The target was Ferrous iron transport protein A.

Target sequence: MSNRAEKMKKILNQMRYGEKGRIVEIKTTGLRAKLMGMNIRIGKEVKMLAKQPLKGPVAIEVENAQTSLSQEMAKQIVVEV

Starting nanobody, numbered sequentially along the chain: QVQLQESGGGLVQPGGSLRLSCAASGFTGSIAIMSWVRQAPGEGREWVSFIYPSNGKIYYADSVKGRFTIARDNVKNTLYLLMDSLKSDDTAVYYCAKTVPVAEGISRIYWGQGTQVTVSS

Folding the sequences together gives this model.
């Protein structure tokens, strides 16, 4: 199995099921502060677990905790995949 | 601490029925969304059904509408999924989930261990 030599940036809600990425940016200070208390911050690996239908929230995993984020919040998080 | 324990899974033939149960403990809040979520081998987790706490509104995935029924017994603190007319595509591990808001647009999700449902001819 070969490693990819090149990584892409995308907003969190664009991640596919099972895709892992590293958080590289959280666009607003208010969201960054809320997520820090949940151990979700720049540098952490995130895994996409599920997306609820009808543009519903996304479920992600960061370390051993699982979090649901609205589409509005997910759009503010940039990951490198 | 939230604890969720699923039961009621098993092996059934197509067209059969099962009732899944989820016993919940360690929580008393009324603002949590209670859900059934399934995961087939090699697939993502799919929200099958959920109940909103404030108004009792219920969602069903299109793939299960008319065949599955979610119900909650608040006295027993138990969530049910009644599954009728089962198809092979319903084969999956079924998880009970509790989604607890922590901030606007942000919730913590708690999962049970899952119960296997296998629909095989």
């Amino acid at each position: 199995m070969s490693n990819r030599a090149e990584k892409m940036k995308k907003i969190l809600n664009q991640m596919r099921y099972g895709e892992k990425g590293r958080i590289v940016e959280i666009k607003t200070t208010g969201l960054r502060a809320k997520l820090m208390g949940m151990n979700i911050r720049i540098g952490k690996e995130v895994k996409m677990l599920a997306k609820q239908p009808l543009k519903g929230p996304v479920a992600i995993e960061v370390e051993n905790a699982q979090t649901s984020l609205s589409q509005e919040m997910a759009k503010q998080i940039v990951v490198e995949v | 601490q939230v604890q969720l324990q699923e039961s009621g899974g098993g092996l059934v033939q197509p067209g059969g029925s099962l009732r899944l149960s989820c016993a919940a403990s360690g929580f008393t809040g009324s603002i949590a969304i209670m859900s059934w979520v399934r995961q087939a081998p090699g697939e993502g987790r799919e929200w099958v059904s959920f109940i909103y706490p404030s108004n009792g509104k219920i969602y069903y995935a299109d793939s299960v509408k008319g065949r599955f029924t979610i119900a909650r017994d608040n006295v027993k603190n138990t969530l049910y999924l009644l599954m009728d007319s089962l198809k092979s595509d319903d084969t999956a591990v079924y998880y009970c989930a509790k989604t607890v808001p922590v901030a606007e647009g942000i919730s913590r999700i708690y999962w049970g261990q899952g119960t296997q449902v296998t629909v095989s001819s």

All structures and binding outcomes here were predicted from models of the complex, and none was measured.

Design 1 changed Y to F at position 59, in the binder's CDR2, where the tyrosine rested against target P53. Predicted affinity for the target was maintained, and the starting nanobody remained the parent. F59 still lay against P53, suggesting that this contact did not need the hydroxyl.

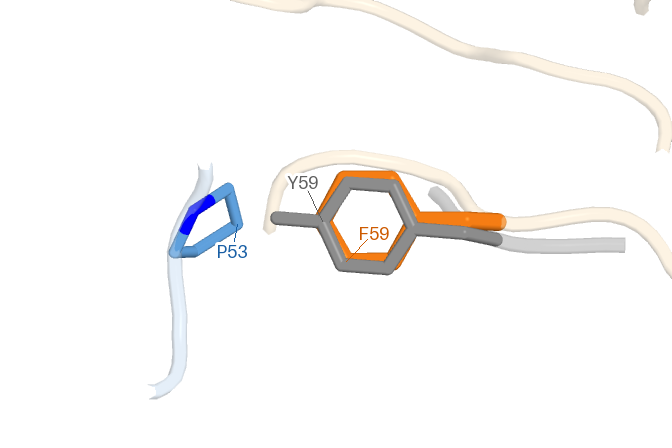
Y to F at position 59 beside target P53, with the old side chain gray, the new one orange and target residues blue. Dashes in these pictures mark polar contacts in a single prediction; only those that persist from model to model count as bonds in the text.

Design 2 changed I to Y at position 106, in CDR3. The isoleucine nestled among target helix residues K34, L35 and M38 and strand residue L69. Modelled target engagement was sharply reduced relative to the parent. No reliable pose emerged, but a plausible explanation was that this largely hydrophobic site could not accommodate a bigger ring with a polar tip.

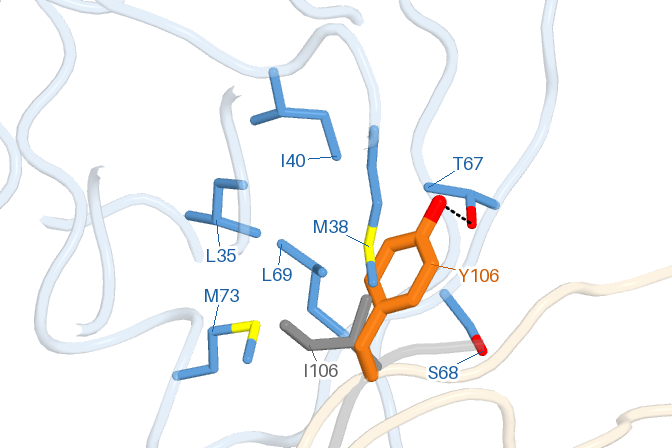
I to Y at position 106, with target residues including L35, M38, L69 and M73.

Design 3 changed Y to D at position 59, removing the ring that touched target P53. The prediction placed it level with the parent, which was kept. D59 made no lasting contact with the target, so the packing against P53 appeared to contribute little in this background.

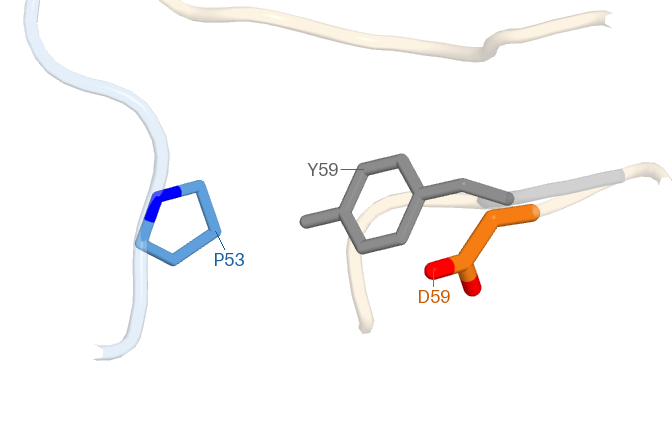
Y to D at position 59, shown with target P53.

Design 4 changed G to I at position 105, where the CDR3 backbone formed a hydrogen bond with the backbone of target S70. Predicted affinity worsened. The complex was too uncertain to assign new contacts. Glycine may have suited this position because it allows a close approach and backbone angles that branched residues adopt poorly.

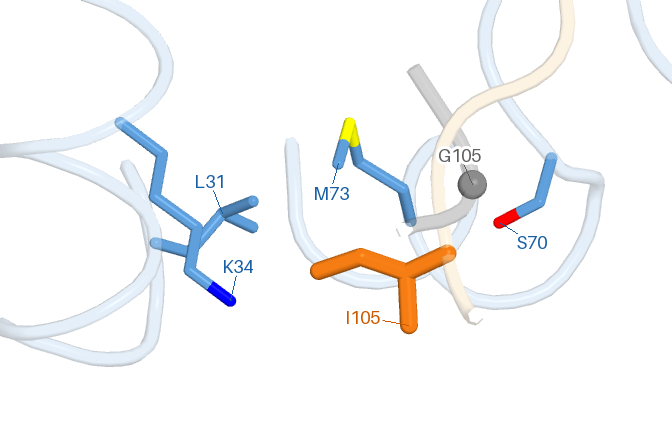
G to I at position 105, with target L31, K34, S70 and M73.

Design 5 changed G to Y at position 105, putting an aromatic ring on the residue that paired with target S70. Computed engagement fell relative to the parent. Again there was no dependable pose. Two differently shaped side chains had both been unfavorable, consistent with a preference for glycine's small size or flexibility.

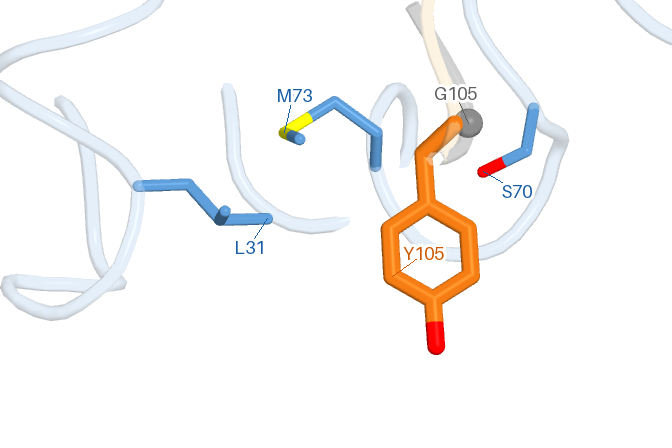
G to Y at position 105, with target L31, S70 and M73.

Design 6 changed M to E at position 34, a CDR1 residue with no persistent target contact. Modelling put it about even with the parent, and it was not carried forward. Binder E34 also stayed off the target, which probably explained why the added charge mattered so little.

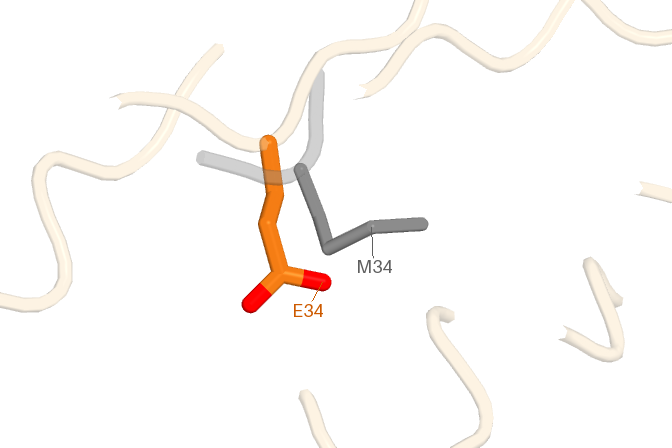
M to E at position 34, with no target residue near enough to draw.

Design 7 changed V to N at position 102, in CDR3, where the valine leaned on target M38. Expected affinity dropped below that of the parent. The new contacts could not be read with confidence, although a polar amide would likely be a poorer partner than valine for the nonpolar methionine side chain.

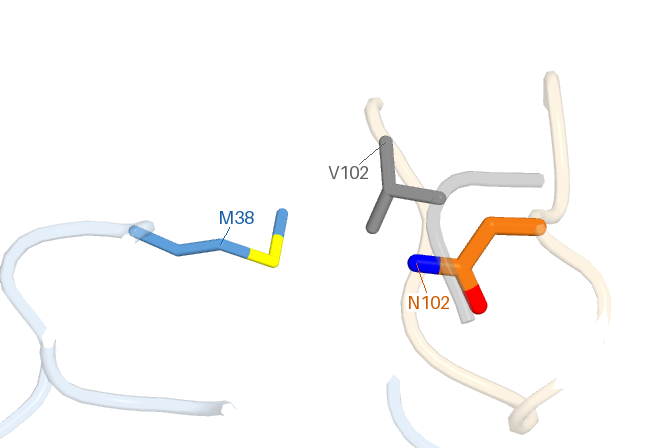
V to N at position 102, beside target M38.

Design 8 changed T to H at position 99, in CDR3. The threonine only grazed S68 on a target strand. Predicted engagement improved, and this design became the parent. H99 packed against S68 and formed a hydrogen bond to it, probably helped by its longer reach. Elsewhere, binder F50 gained contacts with target G56 and P57, while binder Y59 lost target P53 and binder W111 lost target Q66, so the benefit may not have been purely local.

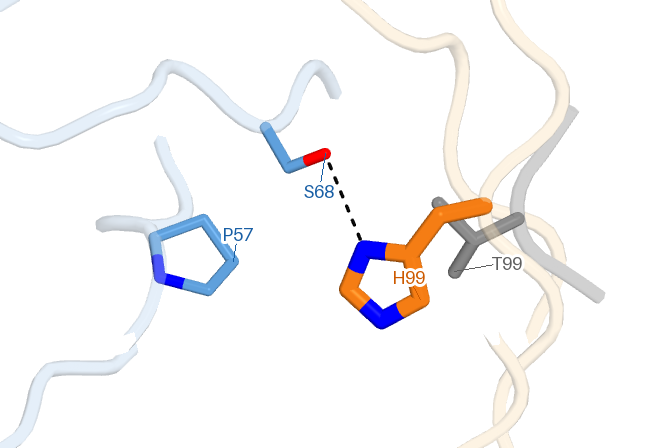
T to H at position 99, with target P57 and S68.

Design 9 combined three mutations: P to L at position 53, H to L at position 99 and G to Y at position 105. Binder P53, in CDR2, had no stable target contact, while H99 bonded to target S68 and G105 to the backbone of target S70. The prediction placed the combination below the parent.

Binder L53 remained off the target, and L99 touched target P57 and S68 without the hydrogen bond. Y105 kept the backbone bond, packed against target S70, E72 and M73, and formed a hydrogen bond to E72. Extra contacts therefore did not guarantee a better design. The tyrosine had been unfavorable alone, but the loss here could not be assigned to one mutation.

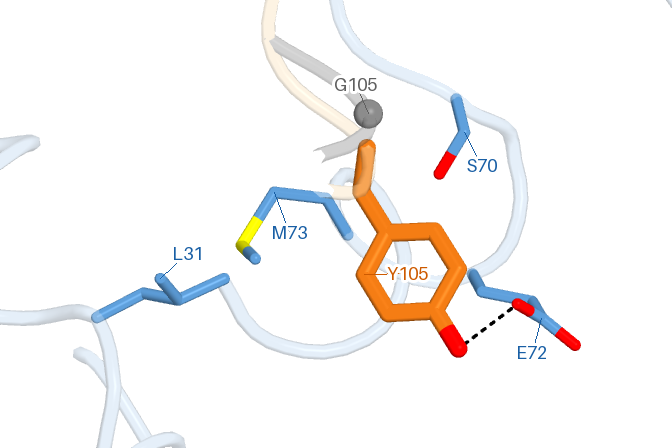
G to Y at position 105, with target L31, S70, E72 and M73.

Design 10 changed Y to R at position 52, a CDR2 residue that made no consistent contact with the target. Computed affinity worsened. R52 made none either, but binder W47 lost its packing against target A50, and binder F50 lost target G56 and P57. The tyrosine may have acted indirectly, helping to position the binder's other aromatic residues.

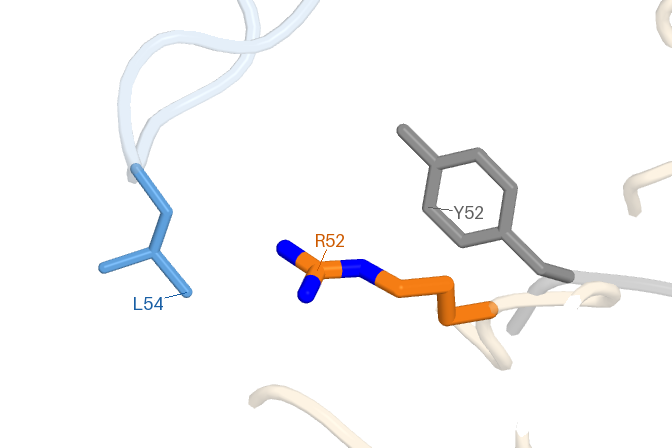
Y to R at position 52, shown with target L54.

Design 11 changed S to G at position 107, where CDR3 paired backbone to backbone with target S68. Modelled engagement was reduced relative to the parent. G107 preserved that bond and made another from its backbone to S68, so the contacts did not explain the decline. Glycine might have left this stretch of the loop too flexible.

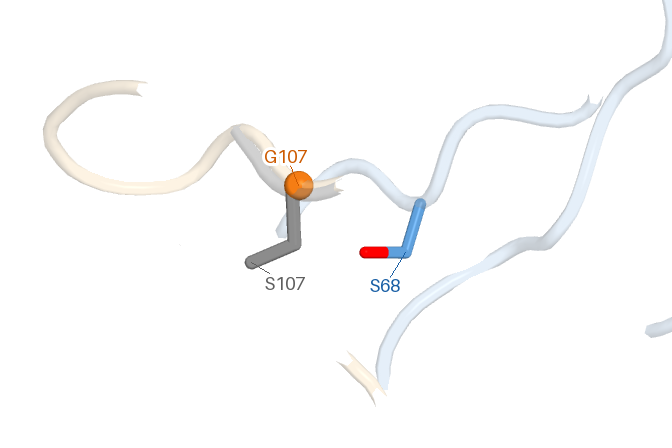
S to G at position 107, beside target S68.

Design 12 changed R to W at position 108, in CDR3, where the arginine formed a hydrogen bond to target T67. It was predicted to be level with the parent and was not adopted. W108 packed against target M38 and T67 instead. Binder W47, I106 and W111 gained contacts with target P57, M73 and A59, respectively, and binder F50 lost target G56. The added packing may have roughly offset the lost interactions.

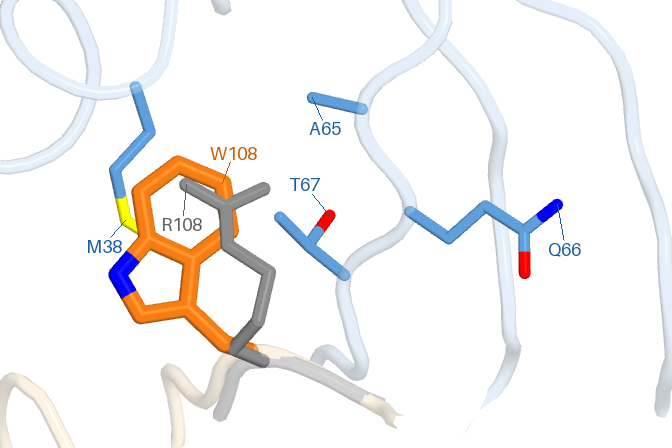
R to W at position 108, with target M38, A65, Q66 and T67.

Design 13 changed I to Q at position 33, in CDR1, where the isoleucine had no sustained target contact. Predicted affinity improved, giving a new parent that carried both Q33 and H99. Q33 formed a hydrogen bond to target Q52, a likely source of the gain because two amides offer each other both donors and acceptors. Binder F50 shifted from target G56 and P57 onto Q52, binder Y59 met target L54, and binder W111 regained target Q66.

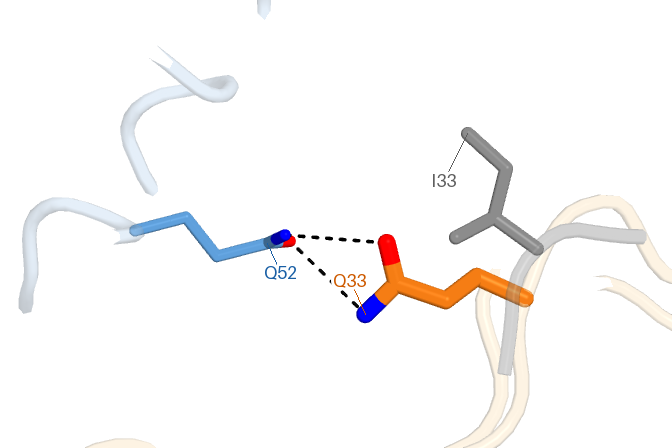
I to Q at position 33, beside target Q52.

Design 14 changed S to Y at position 107, the backbone partner of target S68. Computed engagement was lower than the parent's. The backbone bond survived, but binder Q33 and F50 both lost target Q52, and binder Y59 lost target L54. The bulky ring may have shifted how the nanobody sat. With glycine also unfavorable, serine seemed to offer a useful balance of small size and backbone restraint.

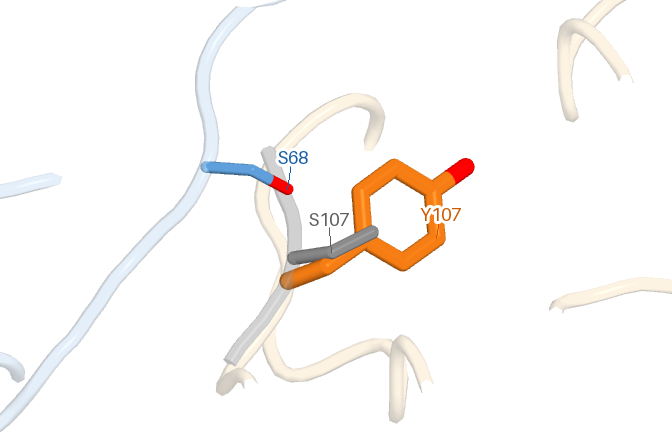
S to Y at position 107, beside target S68.

Design 15 changed Y to V at position 52. In this parent, the binder's tyrosine just brushed target Q52. Modelling ranked the variant below the parent. V52 had no regular target contact, a difference that explained little by itself. Since both arginine and valine had fared worse, the ring possibly helped to support the shape of CDR2.

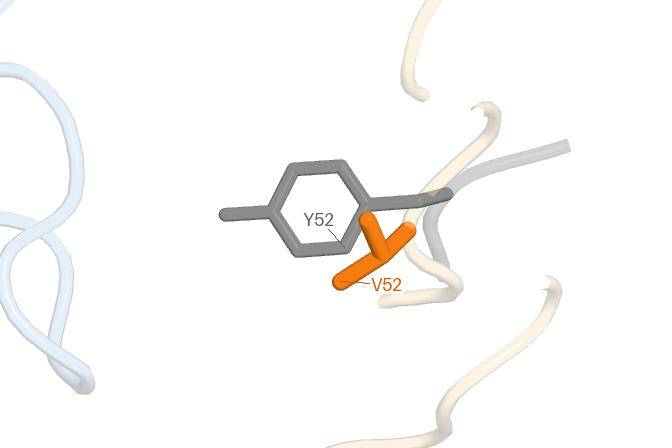
Y to V at position 52, with the old binder overlaid on the new pose and no target residue close enough to draw.

Design 16 combined M to E at position 34, H to T at position 99 and I to L at position 109. Binder M34 lay off the target, and H99 bonded to target S68. I109, in CDR3, touched target A59, Q66, T67 and S68 and paired with the backbone of Q66. Predicted affinity improved, and all three mutations passed into the new parent.

E34 stayed off the target, and T99 gave up the hydrogen bond, scarcely reaching S68. L109 retained the backbone bond and the packing against A59, Q66 and T67, but no longer packed against S68. Earlier, E34 had been neutral and histidine had beaten threonine at position 99, so a better fit of leucine against the strands was plausible. No design isolated that mutation, however, and the contacts did not account for the gain.

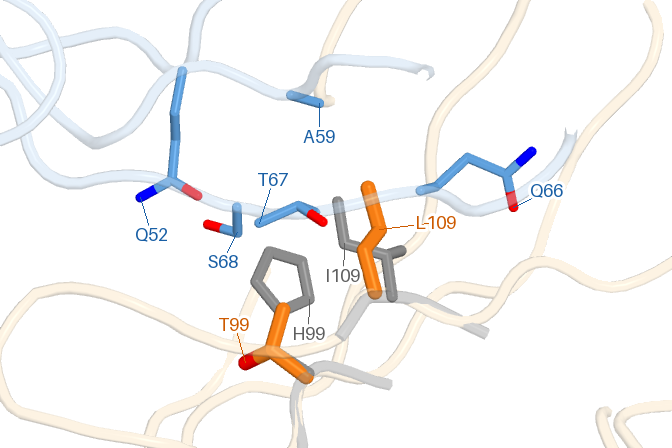
I to L at position 109 and H to T at position 99, with target Q52, A59, Q66, T67 and S68.

Design 17 changed Q to N at position 33, shortening the side chain that bonded to target Q52. Modelled engagement was reduced relative to the parent. N33 made only glancing contact with Q52, suggesting that the same amide, one methylene shorter, could not reach far enough to bond.

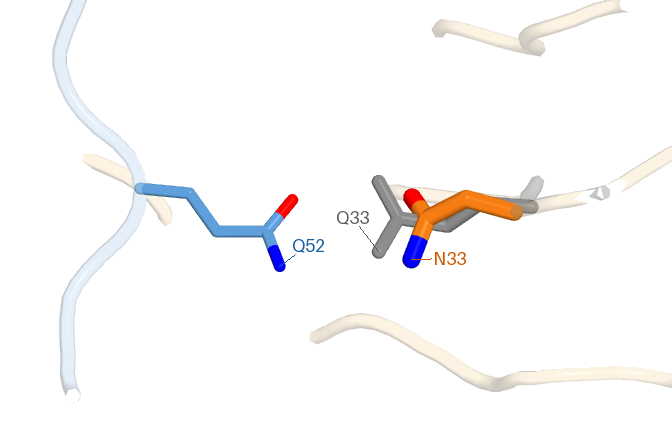
Q to N at position 33, beside target Q52.

Design 18 changed Q to I at position 33, replacing the partner of target Q52 with the starting residue. The prediction placed it far below the parent. I33 only skimmed target Q52 and P57, and its side chain could not form a hydrogen bond. This supported the inference that the position needed both polarity and reach.

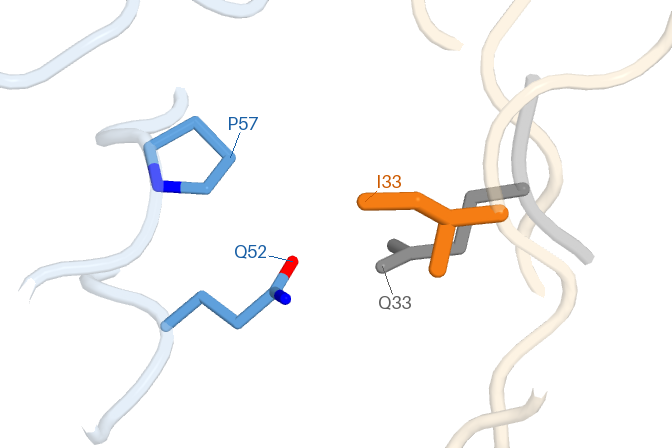
Q to I at position 33, with target Q52 and P57.

Design 16 was the best overall, with predicted binding far better than that of the starting nanobody and an interface modelled with moderate confidence. Its net mutations were I to Q at position 33, M to E at position 34 and I to L at position 109.

Final sequence: QVQLQESGGGLVQPGGSLRLSCAASGFTGSIAQESWVRQAPGEGREWVSFIYPSNGKIYYADSVKGRFTIARDNVKNTLYLLMDSLKSDDTAVYYCAKTVPVAEGISRLYWGQGTQVTVSS

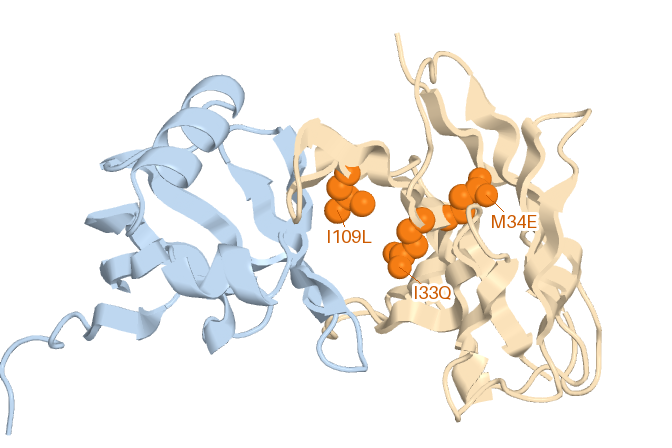
The whole final complex, with the target pale blue, the binder pale orange and side chains that differ from the start as orange spheres.

Overall, the predictions favored a CDR3 whose backbone paired with target S70, S68 and Q66 through binder positions 105, 107 and 109. They preferred glycine at 105 and serine at 107, with leucine at 109 in the best combination. Compact hydrophobic side chains, V102 and I106, suited the patch around target M38. At target Q52, the models favored a hydrogen bond from binder Q33, with binder W47 and F50 packed alongside and Y52 retained despite its minimal contact.

Binder positions 34, 59 and 108 tolerated the substitutions tried, and histidine at 99 helped one parent but was not required in the best design. The changes to avoid, according to the predictions, were bulky residues at 105, tyrosine at 106 or 107, glycine at 107, a polar amide at 102, loss of the ring at 52, and a shorter or nonpolar side chain at 33.